Q: What are the two sequences?

A: The target is the cell shape determination protein CcmA from unclassified Desulfobacteraceae, or possibly one domain of it: MSKKKESKNLSIIDSDLKIEGKLESKGRLVIKGTVRGSIIGETIIIAEGGNVCSDAQVASITIGGSFEGDITASNELIILSTGKCSGKASCKDLVVENGGVLNADVTW

The starting binder is a nanobody, numbered sequentially along its chain: QVQLQESGGGLVQAGGSLRLSCAASGSLSNVLRMGWYRQAPGKQRELVAAIVSSGMLNYANSVKGRFTISRDNAANTVYLQMNSLKPEDTAVYYCNVLIKVGAYEFESYWGQGTQVTVSS

Folding the sequences together gives this model.
Amino acid sequence: MSKKKESKNLSIIDSDLKIEGKLESKGRLVIKGTVRGSIIGETIIIAEGGNVCSDAQVASITIGGSFEGDITASNELIILSTGKCSGKASCKDLVVENGGVLNADVTW
Amino acid sequence: QVQLQESGGGLVQAGGSLRLSCAASGSLSNVLRMGWYRQAPGKQRELVAAIVSSGMLNYANSVKGRFTISRDNAANTVYLQMNSLKPEDTAVYYCNVLIKVGAYEFESYWGQGTQVTVSS
């Protein structure tokens, strides 16, 4: 991981926020609240308690909360022990931590 | 902090078998995945087979039915049994371990690689 060649911003959607629409991020996006709609991003983290229902096109996504919808991850999809993912997923690398829930059709 | 020792590579005729081993040592708490990647000359490294901490097994479509990944939990060792080998399986095979080091932070460790050459 370590060094990045580009400047990367951190954005946080905190637990009280509910957002419906299009989200586009070039940096690290942490979702602790509720997001519905579409996401185009690089590094997405759905923290425990986060609730996302979207079409997501990302490089990497880590799910510690709840995700429903379609994921296209050009690198990896990681589902943590608290995470739940359902719908469809396309990724090159899939990790499901013990306790994580994956109810999705997966292609890679 | 994690050290991986691969073994079992070599030269084999098409249709033959090899068994790769990867012994992991060091700080092995919170392991999310252990597995094998391979890289042929001029190609990108690709996933071959993995065991994730949930118990789920991932195989590349090109090796399904021919390769079997298994794990000895007591020895922290993962094995790749490679049957019905084809010349296209020729590559350097790398062991990989993915470890969770924080709530949303991960570290990946790679072995040195072991050469598998399948002659026609």
């Amino acid at each position: 991981m370590s060094k990045k060649k580009e400047s990367k911003n951190l954005s946080i959607i905190d637990s009280d926020l509910k957002i419906e629409g299009k989200l586009e991020s070039k940096g690290r996006l942490v979702i602790k609240g509720t997001v519905r709609g579409s996401i185009i991003g690089e590094t997405i983290i759905i923290a425990e308690g986060g609730n996302v229902c979207s079409d997501a096109q990302v490089a990497s996504i880590t799910i510690g909360g709840s995700f429903e919808g379609d994921i296209t991850a050009s690198n990896e999809l990681i589902i943590l022990s608290t995470g739940k993912c359902s719908g469809k997923a396309s990724c090159k690398d899939l990790v499901v931590e013990n306790g994580g829930v994956l109810n999705a059709d997966v292609t890679w | 902090q994690v050290q991986l020792q691969e073994s079992g590579g070599g030269l084999v005729q098409a249709g033959g078998s090899l068994r790769l081993s990867c012994a992991a040592s060091g700080s092995l708490s919170n392991v999310l995945r252990m597995g094998w990647y391979r890289q042929a000359p001029g190609k990108q490294r690709e996933l071959v087979a993995a065991i994730v901490s949930s118990g789920m097994l991932n195989y590349a479509n090109s090796v399904k039915g021919r390769f079997t990944i298994s794990r000895d939990n007591a020895a922290n060792t993962v094995y790749l049994q490679m049957n019905s080998l084809k010349p296209e399986d020729t590559a350097v095979y790398y062991c990989n371990v993915l470890i969770k080091v924080g709530a949303y932070e991960f570290e990946s460790y790679w072995g040195q690689g072991t050469q598998v050459t399948v002659s026609s």

Q: Where do they meet?

A: The binder's CDR2 lies along target strand residues L94, V95 and V96, while CDR3 covers target I45, A47, I78 and L80. Target R28, D93 and E97 form salt bridges with the binder. All structures here are computed, and each change's effect is inferred from a prediction rather than measured.

Q: The first candidate combines Y59F and Y104R. In CDR2, Y59 grazes target W108; in CDR3, Y104 rests on target I45, A47 and L80 and hydrogen-bonds to the E48 backbone. Is predicted binding diminished?

A: Yes, greatly, and no reliable pose emerges. A charged arginine may suit that nonpolar patch poorly, though Y59F could contribute.

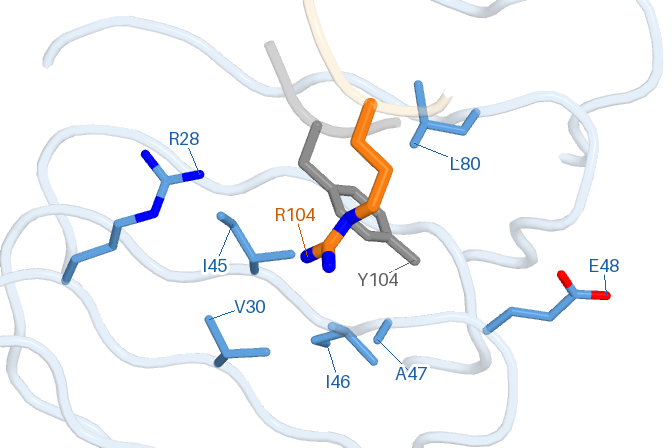
Y104R overlaid on the earlier pose near target I45, A47 and L80, with the old side chain gray, the new one orange and target residues blue. In every panel, a dashed line is a polar contact in that particular model; the description keeps to bonds found in a majority of the models.

Q: Binder N58, in CDR2, hydrogen-bonds to the target's L94 backbone. Should N58L be avoided?

A: No, it boosts predicted binding greatly and gives the new working design. Leucine packs against target L94 and W108, and covering these hydrophobic side chains probably outweighs the lost hydrogen bond.

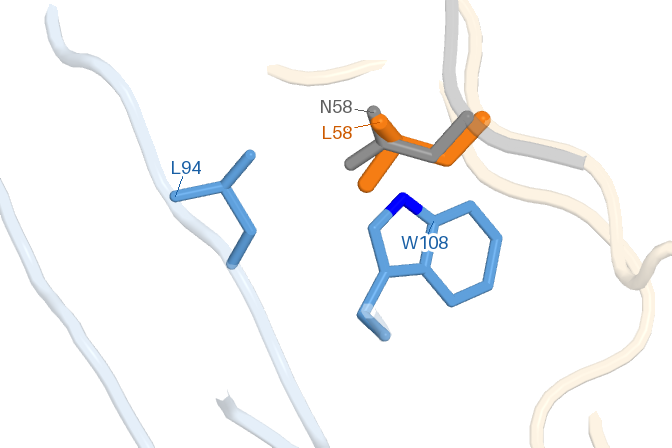
N58L beside target L94 and W108.

Q: In CDR2, V52 lightly touches target L94, V95 and V96, while S54 packs against V96 and hydrogen-bonds to its backbone. How do V52F and S54G together change affinity?

A: They probably lower it. F52 packs against all three residues and binder L98 reaches target V95, but G54 only brushes target N98. Losing the bonds to V96 may cost more than the packing adds.

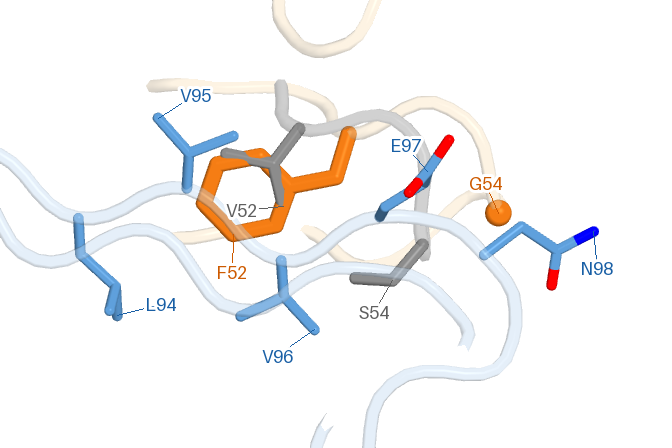
V52F and S54G along target L94 through N98.

Q: Next come S54L and Y104F. Serine holds target V96; tyrosine covers the I45 patch and bonds to target R28 and the E48 backbone. Is predicted binding diminished?

A: Yes, sharply, with no dependable pose. Both changes remove a hydroxyl, and leucine adds bulk beside the target's backbone, so either could be responsible.

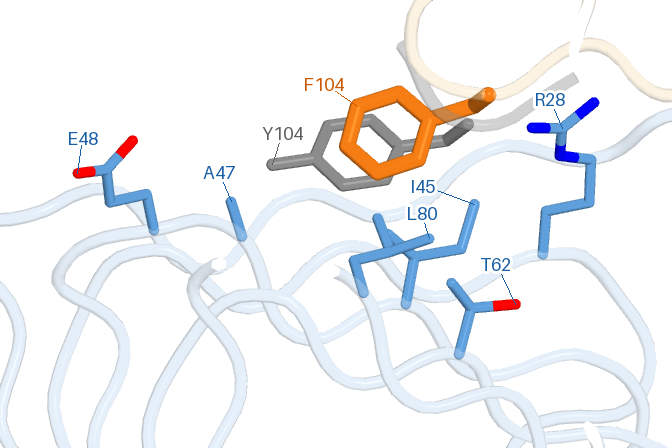
Y104F near target I45, A47, E48 and L80.

Q: In CDR3, E105 forms a salt bridge with target R28. Should E105D be avoided?

A: Not necessarily; it is predicted to be neutral. The shorter aspartate keeps the bridge, suggesting that either acid can reach. The working design retains E105.

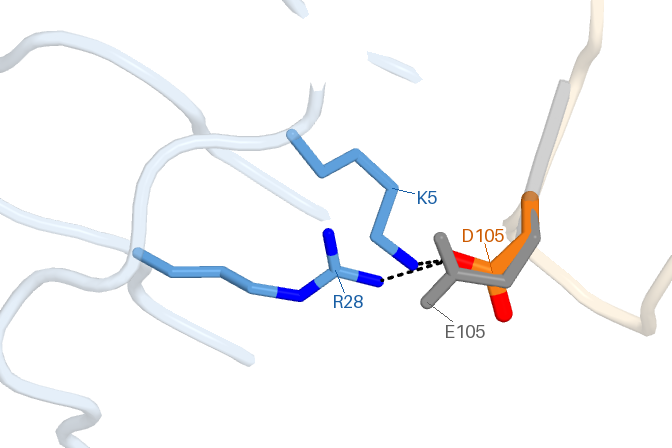
E105D with target K5 and R28.

Q: What about V52K with Y104F? Valine skims target L94 to V96, and tyrosine sits on I45, A47 and L80. How does affinity change?

A: It probably falls a long way, and the complex has no trustworthy pose. Lysine brings a charge to a hydrophobic stretch, but its effect cannot be separated from that of Y104F.

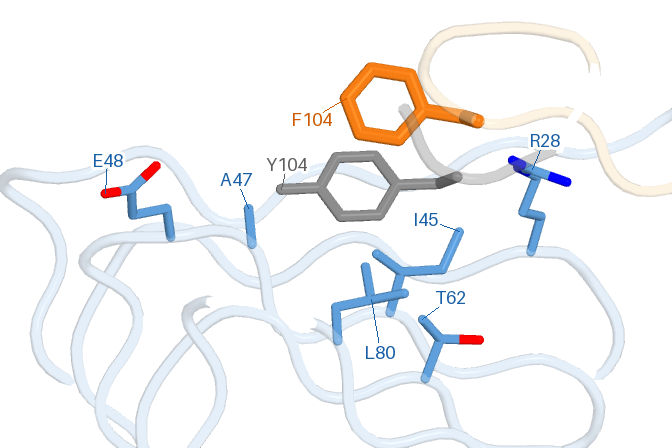
Y104F superimposed on the earlier pose near target I45, E48 and L80.

Q: In CDR2, S53 hydrogen-bonds to the backbone of target V96 and N98, and S54 to that of V96. Is predicted binding diminished with S53H and S54Y?

A: Yes, severely, and no convincing pose is found. Two rings may be too bulky where small serines approach the target's backbone.

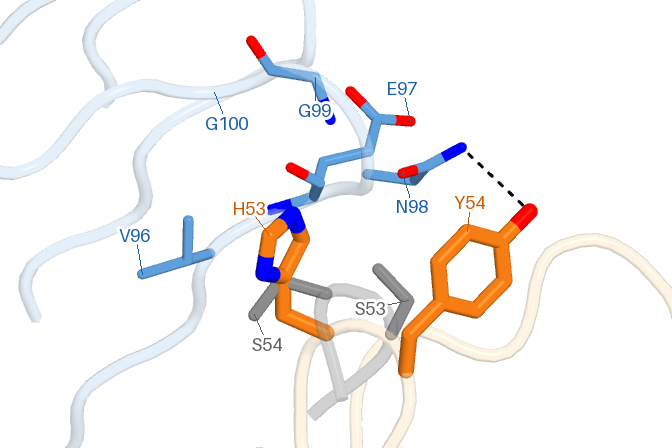
S53H and S54Y near target V96, E97 and N98.

Q: Binder L58 packs against target L94 and W108, and Y104 against the I45 patch. Should L58N with Y104F be avoided?

A: Yes, predicted binding drops steeply, leaving no reliable pose. Restoring asparagine undoes the earlier gain, and Y104F may add to the loss.

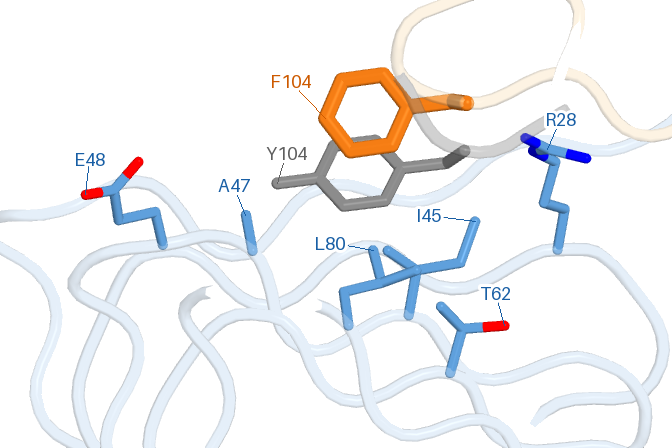
Y104F placed on the earlier pose near target I45, A47 and E48.

Q: V52 has only a light touch on target L94 to V96, and K100, in CDR3, pairs with target E97. How do V52L and K100R change affinity?

A: They probably raise it, and both enter the working design. L52 packs against target V95 and V96, R100 keeps the salt bridge and adds target L80, and binder L98 meets V95. The longer side chains plausibly fill the interface better, though their shares are unknown.

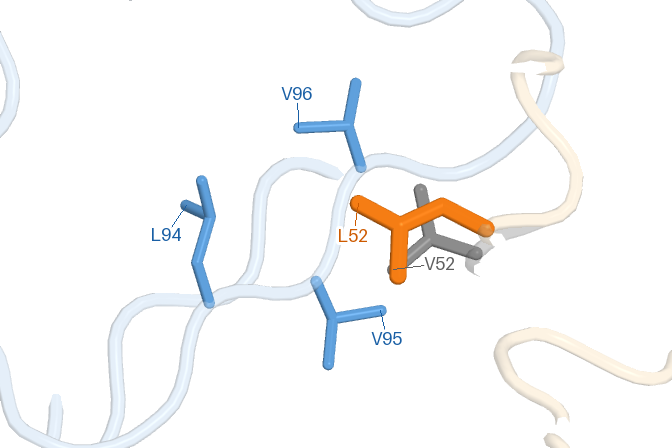
V52L beside target L94, V95 and V96.

Q: S54 bonds to target V96, and L98, in CDR3, touches target V95. Is predicted binding diminished with S54N and L98Y?

A: No, it is about the same, and neither change is kept. Y98 hydrogen-bonds to target E76 and packs against I78 and V95. N54 retains the backbone-to-backbone bond but loses serine's other bond to V96, and binder M56 leaves target L94. Gains and losses may cancel.

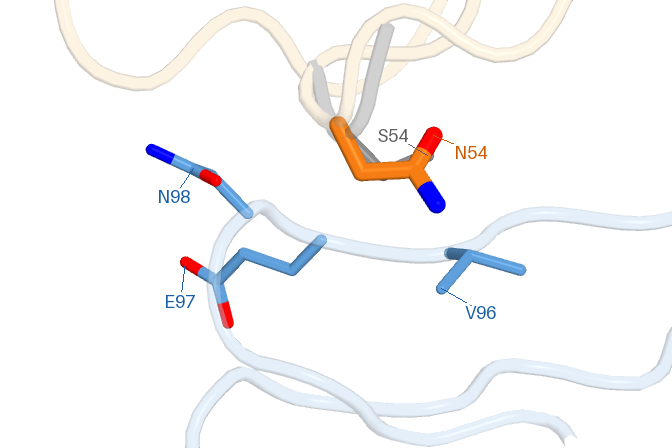
S54N beside target V96, E97 and N98.

Q: In CDR1, L32 lies against target V95 and E97, while Y104 covers the I45 patch. Should L32K with Y104R be avoided?

A: Yes, predicted binding drops heavily, and no credible pose results. Both changes put charges against nonpolar surface, a likely cost even with target E97 nearby.

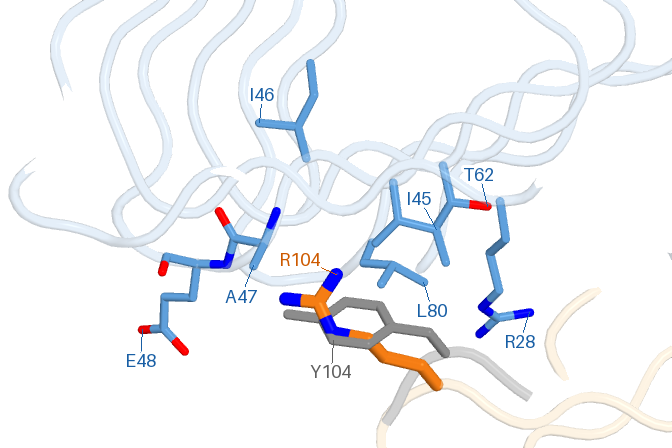
Y104R overlaid on the earlier pose near target I45, A47 and L80.

Q: L98 touches target V95, and F106, also in CDR3, covers target T62, I78 and L80. How do L98Y and F106I change affinity?

A: They probably raise it, and both are carried forward. Y98 packs against target E76, D93 and V95 and hydrogen-bonds to D93, while I106 touches only I78. Binder N30 gains a bond to target E97, and binder R33 gains packing with D93 and a bond to the L94 backbone. The smaller isoleucine may let the tyrosine settle differently, but neither change is tested alone.

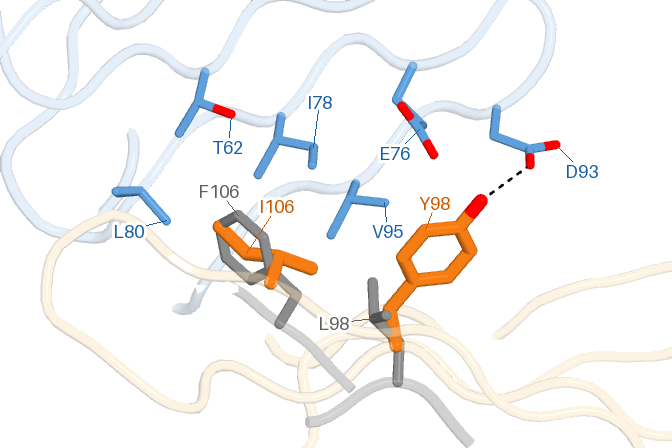
L98Y and F106I among target E76, I78, D93 and V95.

Q: L58 contacts target L94 and W108. Is predicted binding diminished in the L58T variant?

A: Yes. Threonine reaches only W108, binder L52 loses target L94 and V95, and S54 loses its backbone-to-backbone bond with V96. A shorter, more polar residue seems to support CDR2 less well.

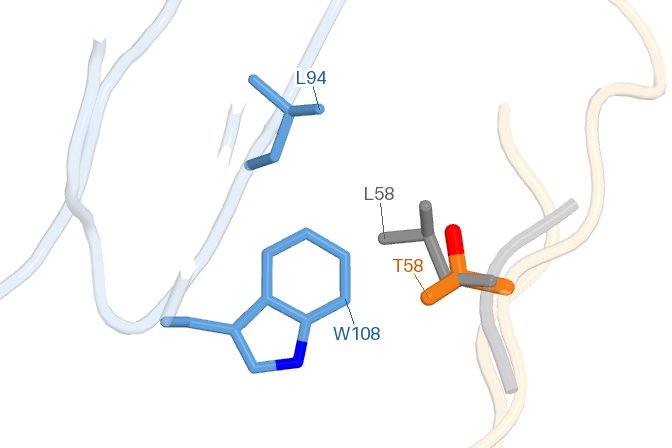
L58T beside target L94 and W108.

Q: Should L58F with Y104F be avoided? Leucine spans target L94 and W108, and tyrosine lies on the I45 patch, bonded to E48.

A: Yes, predicted binding drops a great deal. F58 keeps only W108, and F104 keeps its packing without the E48 bond. Binder Y98 gains a bond to target E76, but R33 and S54 lose theirs to the L94 and V96 backbone. The larger ring at 58 may displace CDR2, though Y104F could matter as much.

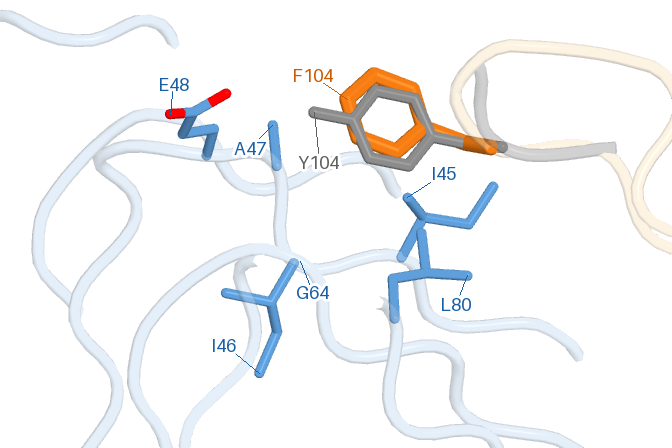
Y104F with target I45, A47, E48 and L80.

Q: S53 bonds to the target's N98 backbone, and Y104 contacts target I45, A47, E48 and L80. How do S53Q and Y104H change affinity?

A: They probably leave it unchanged, so the working design stands. Q53 keeps its bond and adds packing with N98, while H104 retains only I45 and A47. Binder S54 trades a backbone bond to target V96 for one to N98, and L52 loses some packing. The E48 bond thus appears dispensable here, perhaps because histidine is still a polar ring or because Q53 compensates.

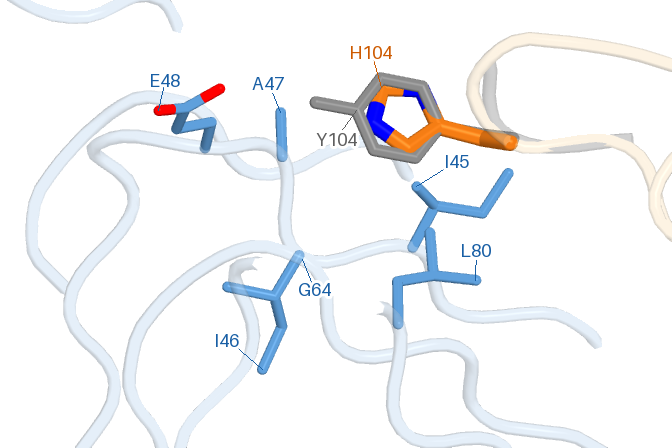
Y104H near target I45, A47, E48 and L80.

Q: L52 packs along target L94 to V96, and Y104 covers the I45 patch. Is predicted binding diminished with L52F and Y104L?

A: Yes, greatly. F52 touches the same residues, but L104 loses target L80 and E48. Binder N30 and S53 lose hydrogen bonds, and R33 packs less against target D93. Histidine also gave up L80 and E48, so those contacts alone do not explain the fall.

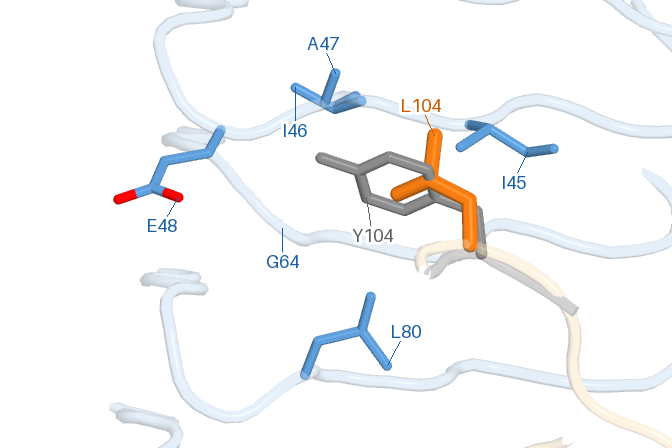
Y104L near target I45, A47, E48 and L80.

Q: Which design is best overall?

A: The one carrying V52L, N58L, L98Y, K100R and F106I. It has a confidently modelled interface and is predicted to bind far better than the start: QVQLQESGGGLVQAGGSLRLSCAASGSLSNVLRMGWYRQAPGKQRELVAAILSSGMLLYANSVKGRFTISRDNAANTVYLQMNSLKPEDTAVYYCNVYIRVGAYEIESYWGQGTQVTVSS

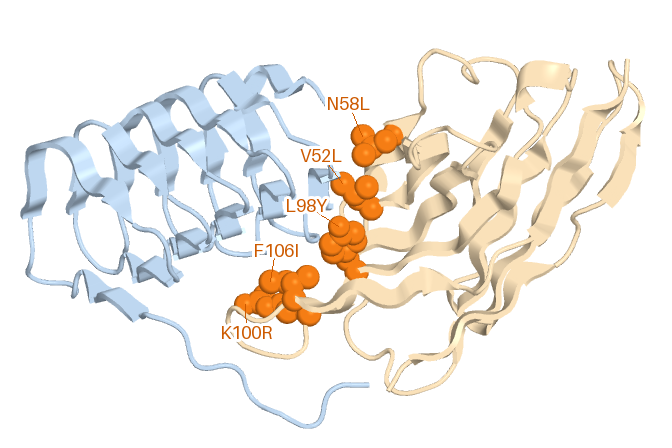
The final complex, with the target pale blue, the binder pale orange and the changed side chains as orange spheres.

Q: What does this target want from a binder?

A: The predictions favor hydrophobic packing along target L94 to V96 and W108. Leucine at binder 58 has the clearest support, beating asparagine and threonine. Leucine at 52 and serine at 54, bonded to the V96 backbone, line the same strand.

Around it, they favor complementary charges: binder R33 with target D93, R100 with E97, and either acid at 105 with R28. In CDR3, Y98 paired with I106 does well, and Y104 covers target I45, A47 and L80.

They disfavor rings at both 53 and 54 together, and candidates with phenylalanine or lysine at 52 or with arginine, phenylalanine or leucine at 104. Those changes always come in pairs, so individual blame is uncertain, but tyrosine is the safest predicted choice at 104, with histidine a possible alternative.